# Designing a minibinder for an AtuA-like protein

The target is an AtuA-like ferredoxin-fold domain-containing protein from Pseudomonadota.

Target sequence: MAKIVRDIAYVRSGDKGDVCTAGVIARTPADYAVLKASVTPAAVKSLYGDWVRGDVHCYPMDNIEAVVVVMERALGGGATKTLRLDQTGKSLGYALLRLPVLD

Starting binder: SNPEEMEAIARELLADPGKLRYMERLAERVMRDYPSMLRKNPEAAQMMYPFFTDVFAAVRAAQ

This is the structural model for those sequences.
Amino acid sequence: MAKIVRDIAYVRSGDKGDVCTAGVIARTPADYAVLKASVTPAAVKSLYGDWVRGDVHCYPMDNIEAVVVVMERALGGGATKTLRLDQTGKSLGYALLRLPVLD
Amino acid sequence: SNPEEMEAIARELLADPGKLRYMERLAERVMRDYPSMLRKNPEAAQMMYPFFTDVFAAVRAAQ
């Protein structure tokens, strides 16, 4: 059984220019501890590969039991234009649902 | 953002009163702490607040 972020969290994502911001919200209090350990800049960078060319920052927000992920130089501008053209509405940040979790 | 995703979350919460109560508590904390969150990290605050309002709008729509 391979656990992923989808199993323990909800994700909300949005873009502003070439910066993708995603909120990763624990489904339960016990899940938040796992999210903090699993949602790291290195893990996110590894998941996204060449889709994120800049830095990754992860900000735990203990008060709301969520981790905010900021991905710089995401989508490369062109990816954002592609999403607009095909009208998918999906943000790059939703790939975080596939991030492996430590347990 | 994605209406299908919000509907799926709403159905999950309506099927599990414990999860619904937990999400209600988190929404309460977002509302309580929003001015501080906005000062410290405006992008995070502006991401998280609409998530909770969208989720509870979807819960109400599904009832």

All structures and binding outcomes here are predicted by computation, not measured.

## Round 1: Ile9 to Met, Arg25 to Val, Arg29 to Gln, Met37 to Trp

What do these replacements in the binder's first two helices do?

Computed binding goes down sharply. Gln29 cannot keep arginine's salt bridge to target Glu65, and bulky Trp37 extends from target Met61 to Ile64. Lost charge pairing or crowding may be responsible. The starting binder remains the parent sequence.

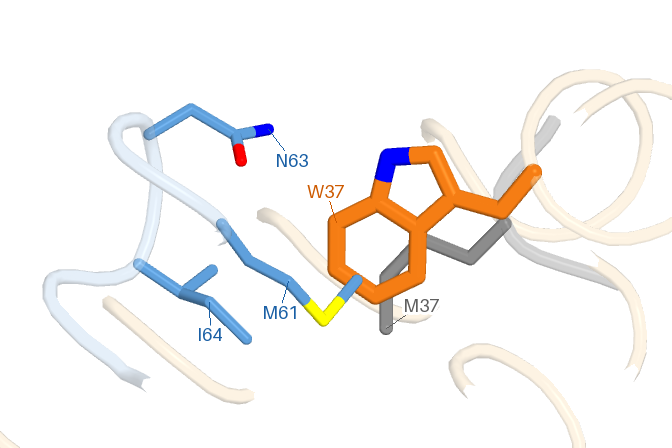
Met37 to Trp, old side chain gray and new orange, with target Met61, Asn63 and Ile64 in blue. Each close-up shows one of several predicted models, with close polar atoms joined by dashes; only those that persist from model to model count as bonds in the text.

## Round 2: Met23 to Leu, Leu26 to Glu

How does this pair in helix 2 fare?

It is predicted to be very harmful, leaving no reliable docking position. In the parent sequence, Met23 touches target Tyr10, and Leu26 lies against target Ile64 and Glu65. A carboxylate probably suits neither of Leu26's neighbors, one oily and one acidic.

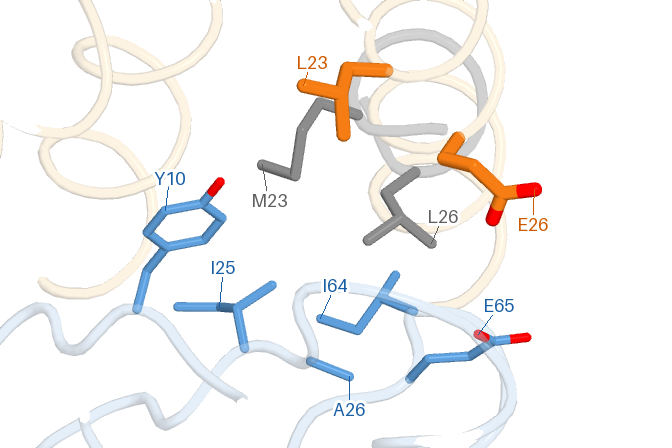
Leu26 to Glu and Met23 to Leu, overlaid on the parent pose near target Tyr10, Ile64 and Glu65.

## Round 3: Arg29 to Tyr, Asp33 to Asn

What follows from removing two charges on helix 2?

The variant is predicted to bind far more weakly and cannot be placed with confidence. Arg29 pairs with target Glu65 and Asp33 hydrogen-bonds to target Asn63, so disturbing either link could matter.

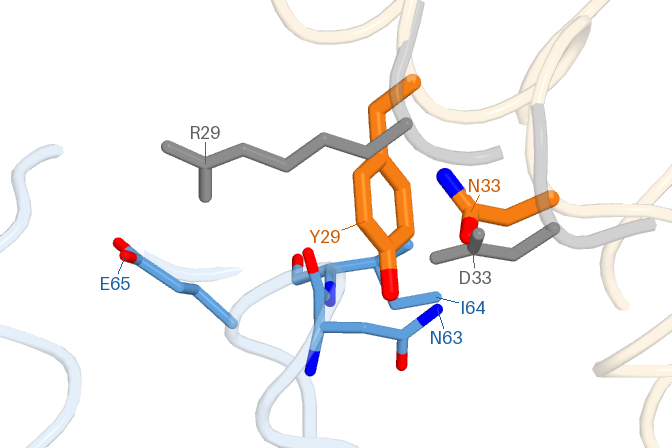
Arg29 to Tyr and Asp33 to Asn, overlaid on the parent pose near target Asn63 and Glu65.

## Round 4: Glu12 to Val, Tyr22 to Leu, Leu26 to Phe, Met48 to Ile

How do hydrophobic replacements across all three helices perform?

They are predicted to diminish binding greatly, and the pose becomes uncertain. Val12 cannot reproduce glutamate's polar links to target Tyr10 and Arg27, nor Leu22 the hydrogen bond to target Glu65. Phe26 and Ile48 may also fit poorly around target Ile64.

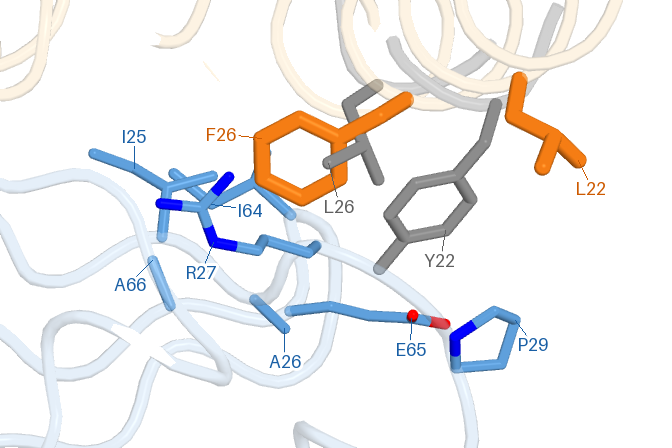
Tyr22 to Leu and Leu26 to Phe, overlaid on the parent pose near target Arg27, Ile64 and Glu65.

## Round 5: Ala44 to Glu, Asp54 to Pro

What happens when helix 3 takes these two?

Computed binding drops steeply, with no dependable pose. Glu44 puts a charge where alanine nestles against target Met61 and Val68. Pro54 gives up a salt bridge to target Arg12 and may distort the helix.

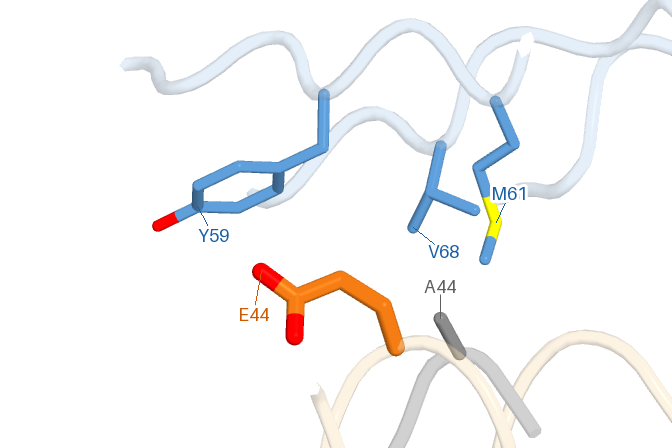
Ala44 to Glu beside target Tyr59, Met61 and Val68.

## Round 6: Asn41 to Glu, Met47 to Gln, Phe51 to Met

What about changing helix 3 and the loop before it?

Computed binding goes up, and this becomes the parent sequence. Glu41 settles against target Tyr59, Gln47 adds a hydrogen bond to target Thr21, and flexible Met51 keeps phenylalanine's partners while reaching target Val11. Any of these may improve the fit to the target's strands.

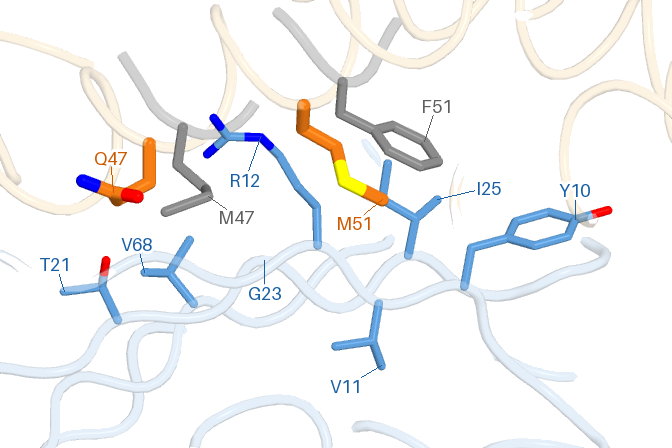
Phe51 to Met and Met47 to Gln among target Tyr10, Val11, Arg12 and Thr21.

## Round 7: Glu12 to Trp, Leu26 to Trp

How do tryptophans in helices 1 and 2 fare?

They are predicted to be very harmful, and no clear binding mode emerges. Trp12 cannot form the salt bridge to target Arg27, and Trp26 may be too large for leucine's place beside target Ile64.

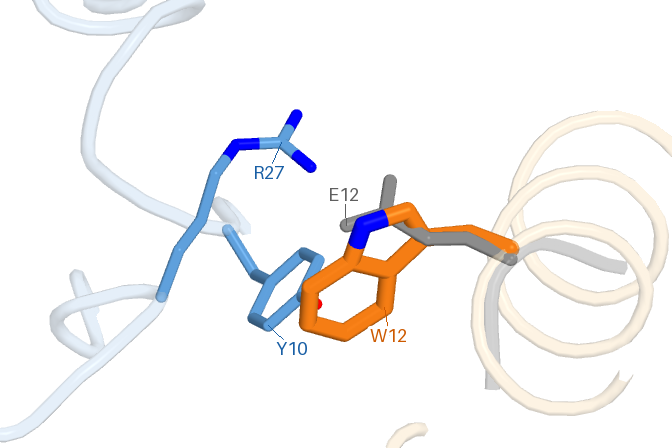
Glu12 to Trp, overlaid on the parent pose near target Tyr10 and Arg27.

## Round 8: Asn2 to Ile, Val30 to Phe

Does this pair, near the binder's tip and in helix 2, matter?

The variant is predicted to bind more tightly and is carried forward. Ile2 loses asparagine's contact with target Tyr94, while binder Glu4 and Glu5 gain salt bridges to target Lys90. Phe30 may cover target Ile64 better than valine, though neither replacement is tested alone.

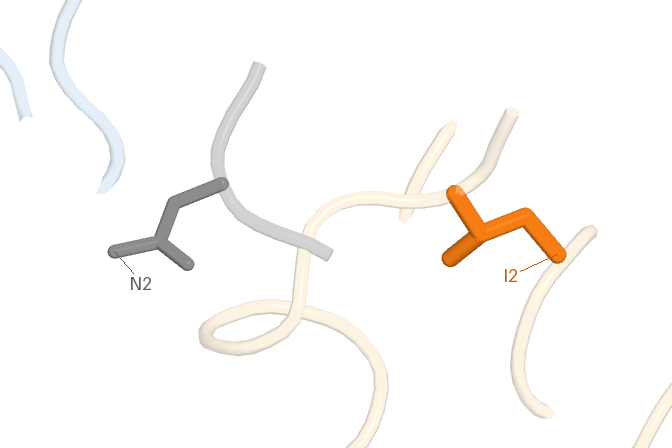
Asn2 to Ile, with the old binder overlaid on the new pose and no target residue close enough to draw.

## Round 9: Glu12 to Trp, Arg29 to His, Phe30 to Val, Met51 to Val

What results from this set spanning three helices?

Computed binding goes far down, leaving the placement unresolved. Trp12 again removes the charge facing target Arg27, and Val30 offers target Ile64 less surface. Val51 is probably too short to span target Tyr10, Val11, Arg12 and Ile25 as methionine does.

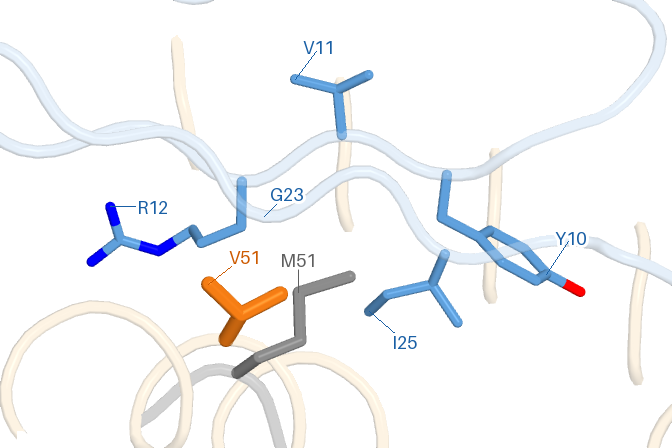
Met51 to Val beside target Tyr10, Val11, Arg12 and Ile25.

## Round 10: Lys19 to Trp, Met37 to Trp

What do large rings at opposite ends of helix 2 do?

They are predicted to diminish binding greatly. Trp19 replaces a positive charge near target Arg27 with packing, and Trp37 adds a hydrogen bond to target Asn63. These contacts do not explain the drop, although helix 1 loses its salt bridges to target Lys90 while gaining others. Trp37, shared with round 1, is a suspect.

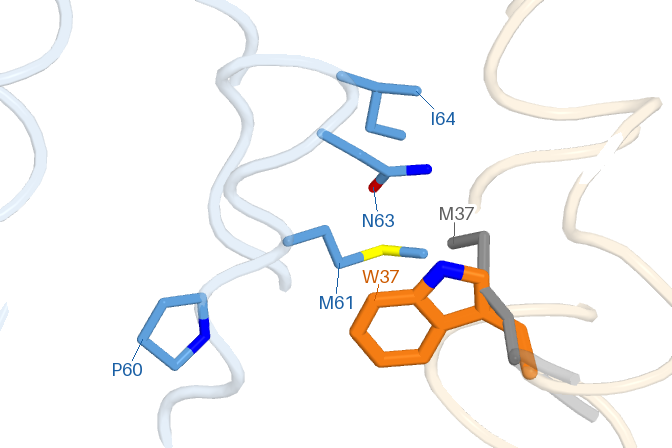
Met37 to Trp near target Pro60, Met61, Asn63 and Ile64.

## Round 11: Tyr22 to Phe, Asp33 to Leu, Glu41 to Pro, Ala44 to Leu

How does a less polar middle stretch of the binder perform?

It is predicted to bind much more weakly, without a trustworthy pose. Phe22 and Leu33 lack the groups that hydrogen-bond to target Glu65 and Asn63. Pro41 may reshape the loop, and Leu44 may crowd target Tyr59 and Val68.

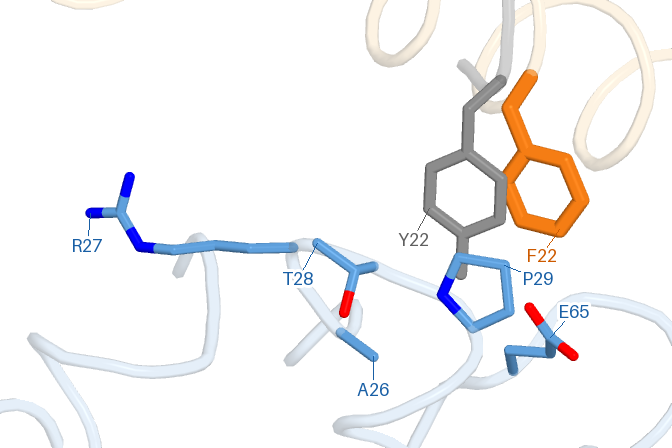
Tyr22 to Phe, overlaid on the parent pose near target Arg27, Pro29 and Glu65.

## Round 12: Phe52 to Val, Asp54 to Tyr

What if helix 3 loses one ring and gains another?

Computed binding falls sharply. Val52 loses phenylalanine's hold on target Ile25 and Ile64, while Tyr54 merely rests against target Arg12 where aspartate forms a salt bridge. Either loss could account for the result.

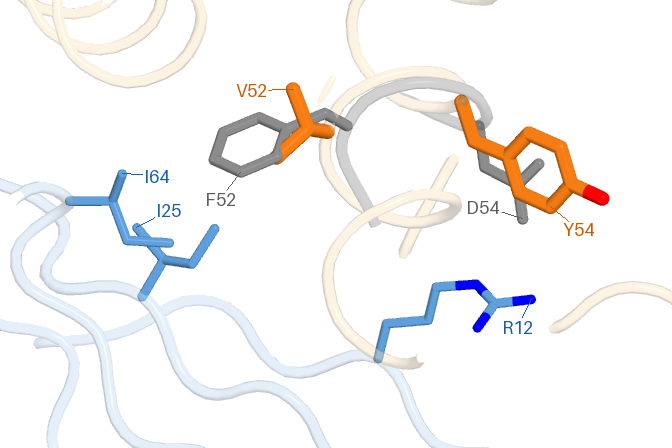
Phe52 to Val and Asp54 to Tyr beside target Arg12, Ile25 and Ile64.

## Round 13: Ser1 to Gly, Tyr22 to Arg, Ser36 to Arg, Pro50 to Asp

How do a new first residue and extra charges on helices 2 and 3 fare?

They are predicted to boost binding, giving a new parent sequence. Arg22 turns tyrosine's hydrogen bond with target Glu65 into a salt bridge and hydrogen-bonds to the target backbone at Ala26 and Arg27. Asp50 adds a salt bridge to target Arg12, which proline only touches. These complementary charges are the likely contributors, since Gly1 and Arg36 make no lasting target contact.

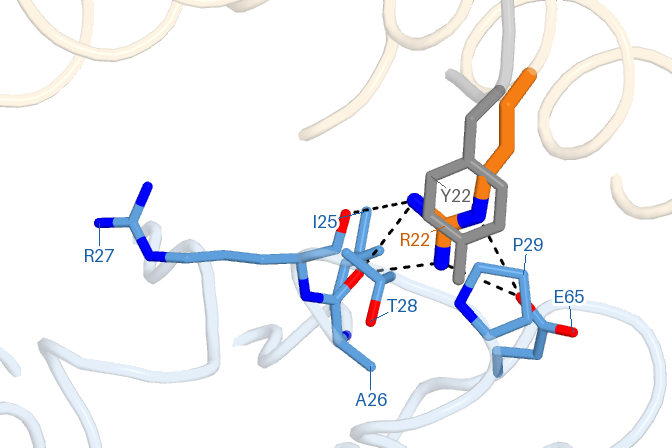
Tyr22 to Arg beside target Ala26, Arg27, Pro29 and Glu65.

## Round 14: Gly1 to Ser, Ile2 to Asn, Met23 to Ala, Glu41 to Asn

What do three reversions and a shorter side chain in helix 2 do?

They are predicted to be harmless but no help, so the parent sequence stays. Ala23 loses packing against target Tyr10 and Ile25, perhaps offset by Asn2 bonding to the backbone of target Thr88. In hindsight, this points toward Glu26 in round 2 and Phe30 in round 8.

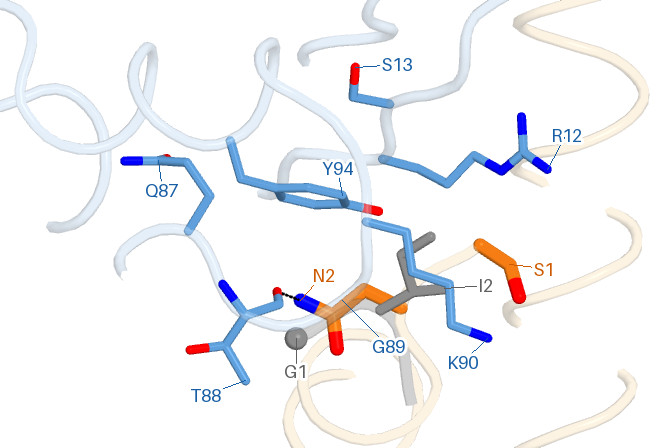
Ile2 to Asn and Gly1 to Ser near target Thr88, Gly89 and Tyr94.

## Round 15: Gly1 to Asn, Glu43 to Ile, Met51 to Phe

Do these replacements at the tip and in helix 3 shift the balance?

Computed binding is about level, and they are not kept. Ile43 leans on target Val70, and Phe51 reaches the same target residues as methionine. This suggests that Met51 is not the main source of round 6's gain.

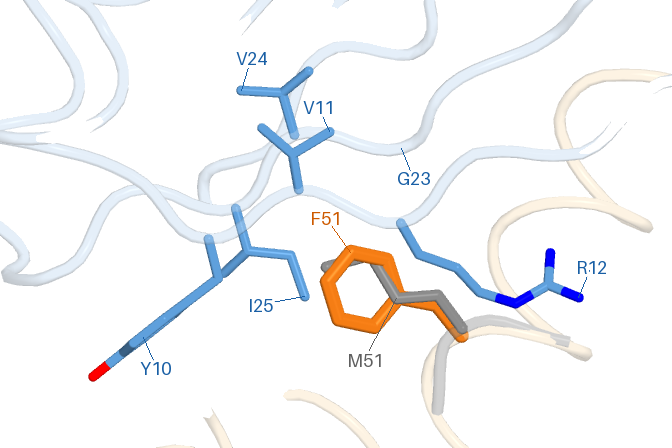
Met51 to Phe beside target Tyr10, Arg12, Gly23 and Ile25.

## Round 16: Glu41 to Gln, Gln47 to Glu

What if a negative charge moves from the loop into helix 3?

Predicted binding barely changes, and the parent sequence stands. Gln41 loses a hydrogen bond to target Tyr59. Glu47 keeps the one to target Thr21 and trades another for a salt bridge with target Arg12, so the effects may be small or cancel.

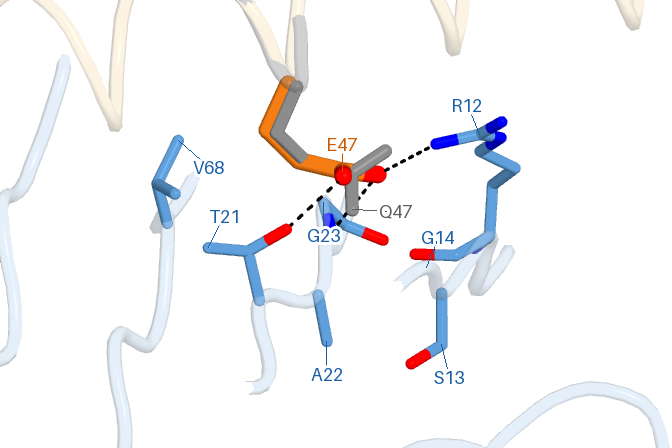
Gln47 to Glu among target Arg12, Thr21, Gly23 and Val68.

## What this target wants

The best design comes from round 13, inherits the replacements of rounds 6 and 8, and is predicted to bind far more tightly than the start.

Final binder: GIPEEMEAIARELLADPGKLRRMERLAERFMRDYPRMLRKEPEAAQQMYDMFTDVFAAVRAAQ

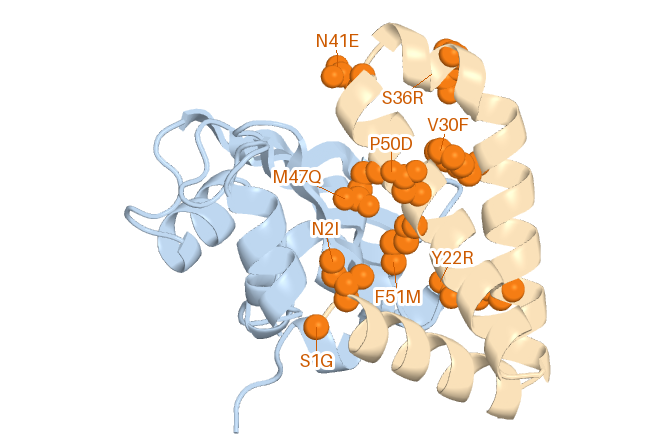
The final complex, target pale blue and binder pale orange, with side chains that differ from the start as orange spheres.

Because replacements always come in groups, individual preferences are inferred. The predictions favor a hydrophobic center, with binder Leu26, Phe30, Met48 and Phe52 around target Ile25 and Ile64. They also favor Met or Phe at binder position 51 and a small Ala44.

Around that center, they favor matched polar partners: binder Glu12 for target Arg27, Arg22 for target Glu65, Arg29 and Asp33 near target Asn63, Gln47 or Glu47 for target Thr21, and Asp50 and Asp54 for target Arg12.

They disfavor variants that trade these charges for nonpolar residues, shrink binder position 51 or 52 to valine, put charge or extra bulk at 26 or 44, or place tryptophan at 12 or 37.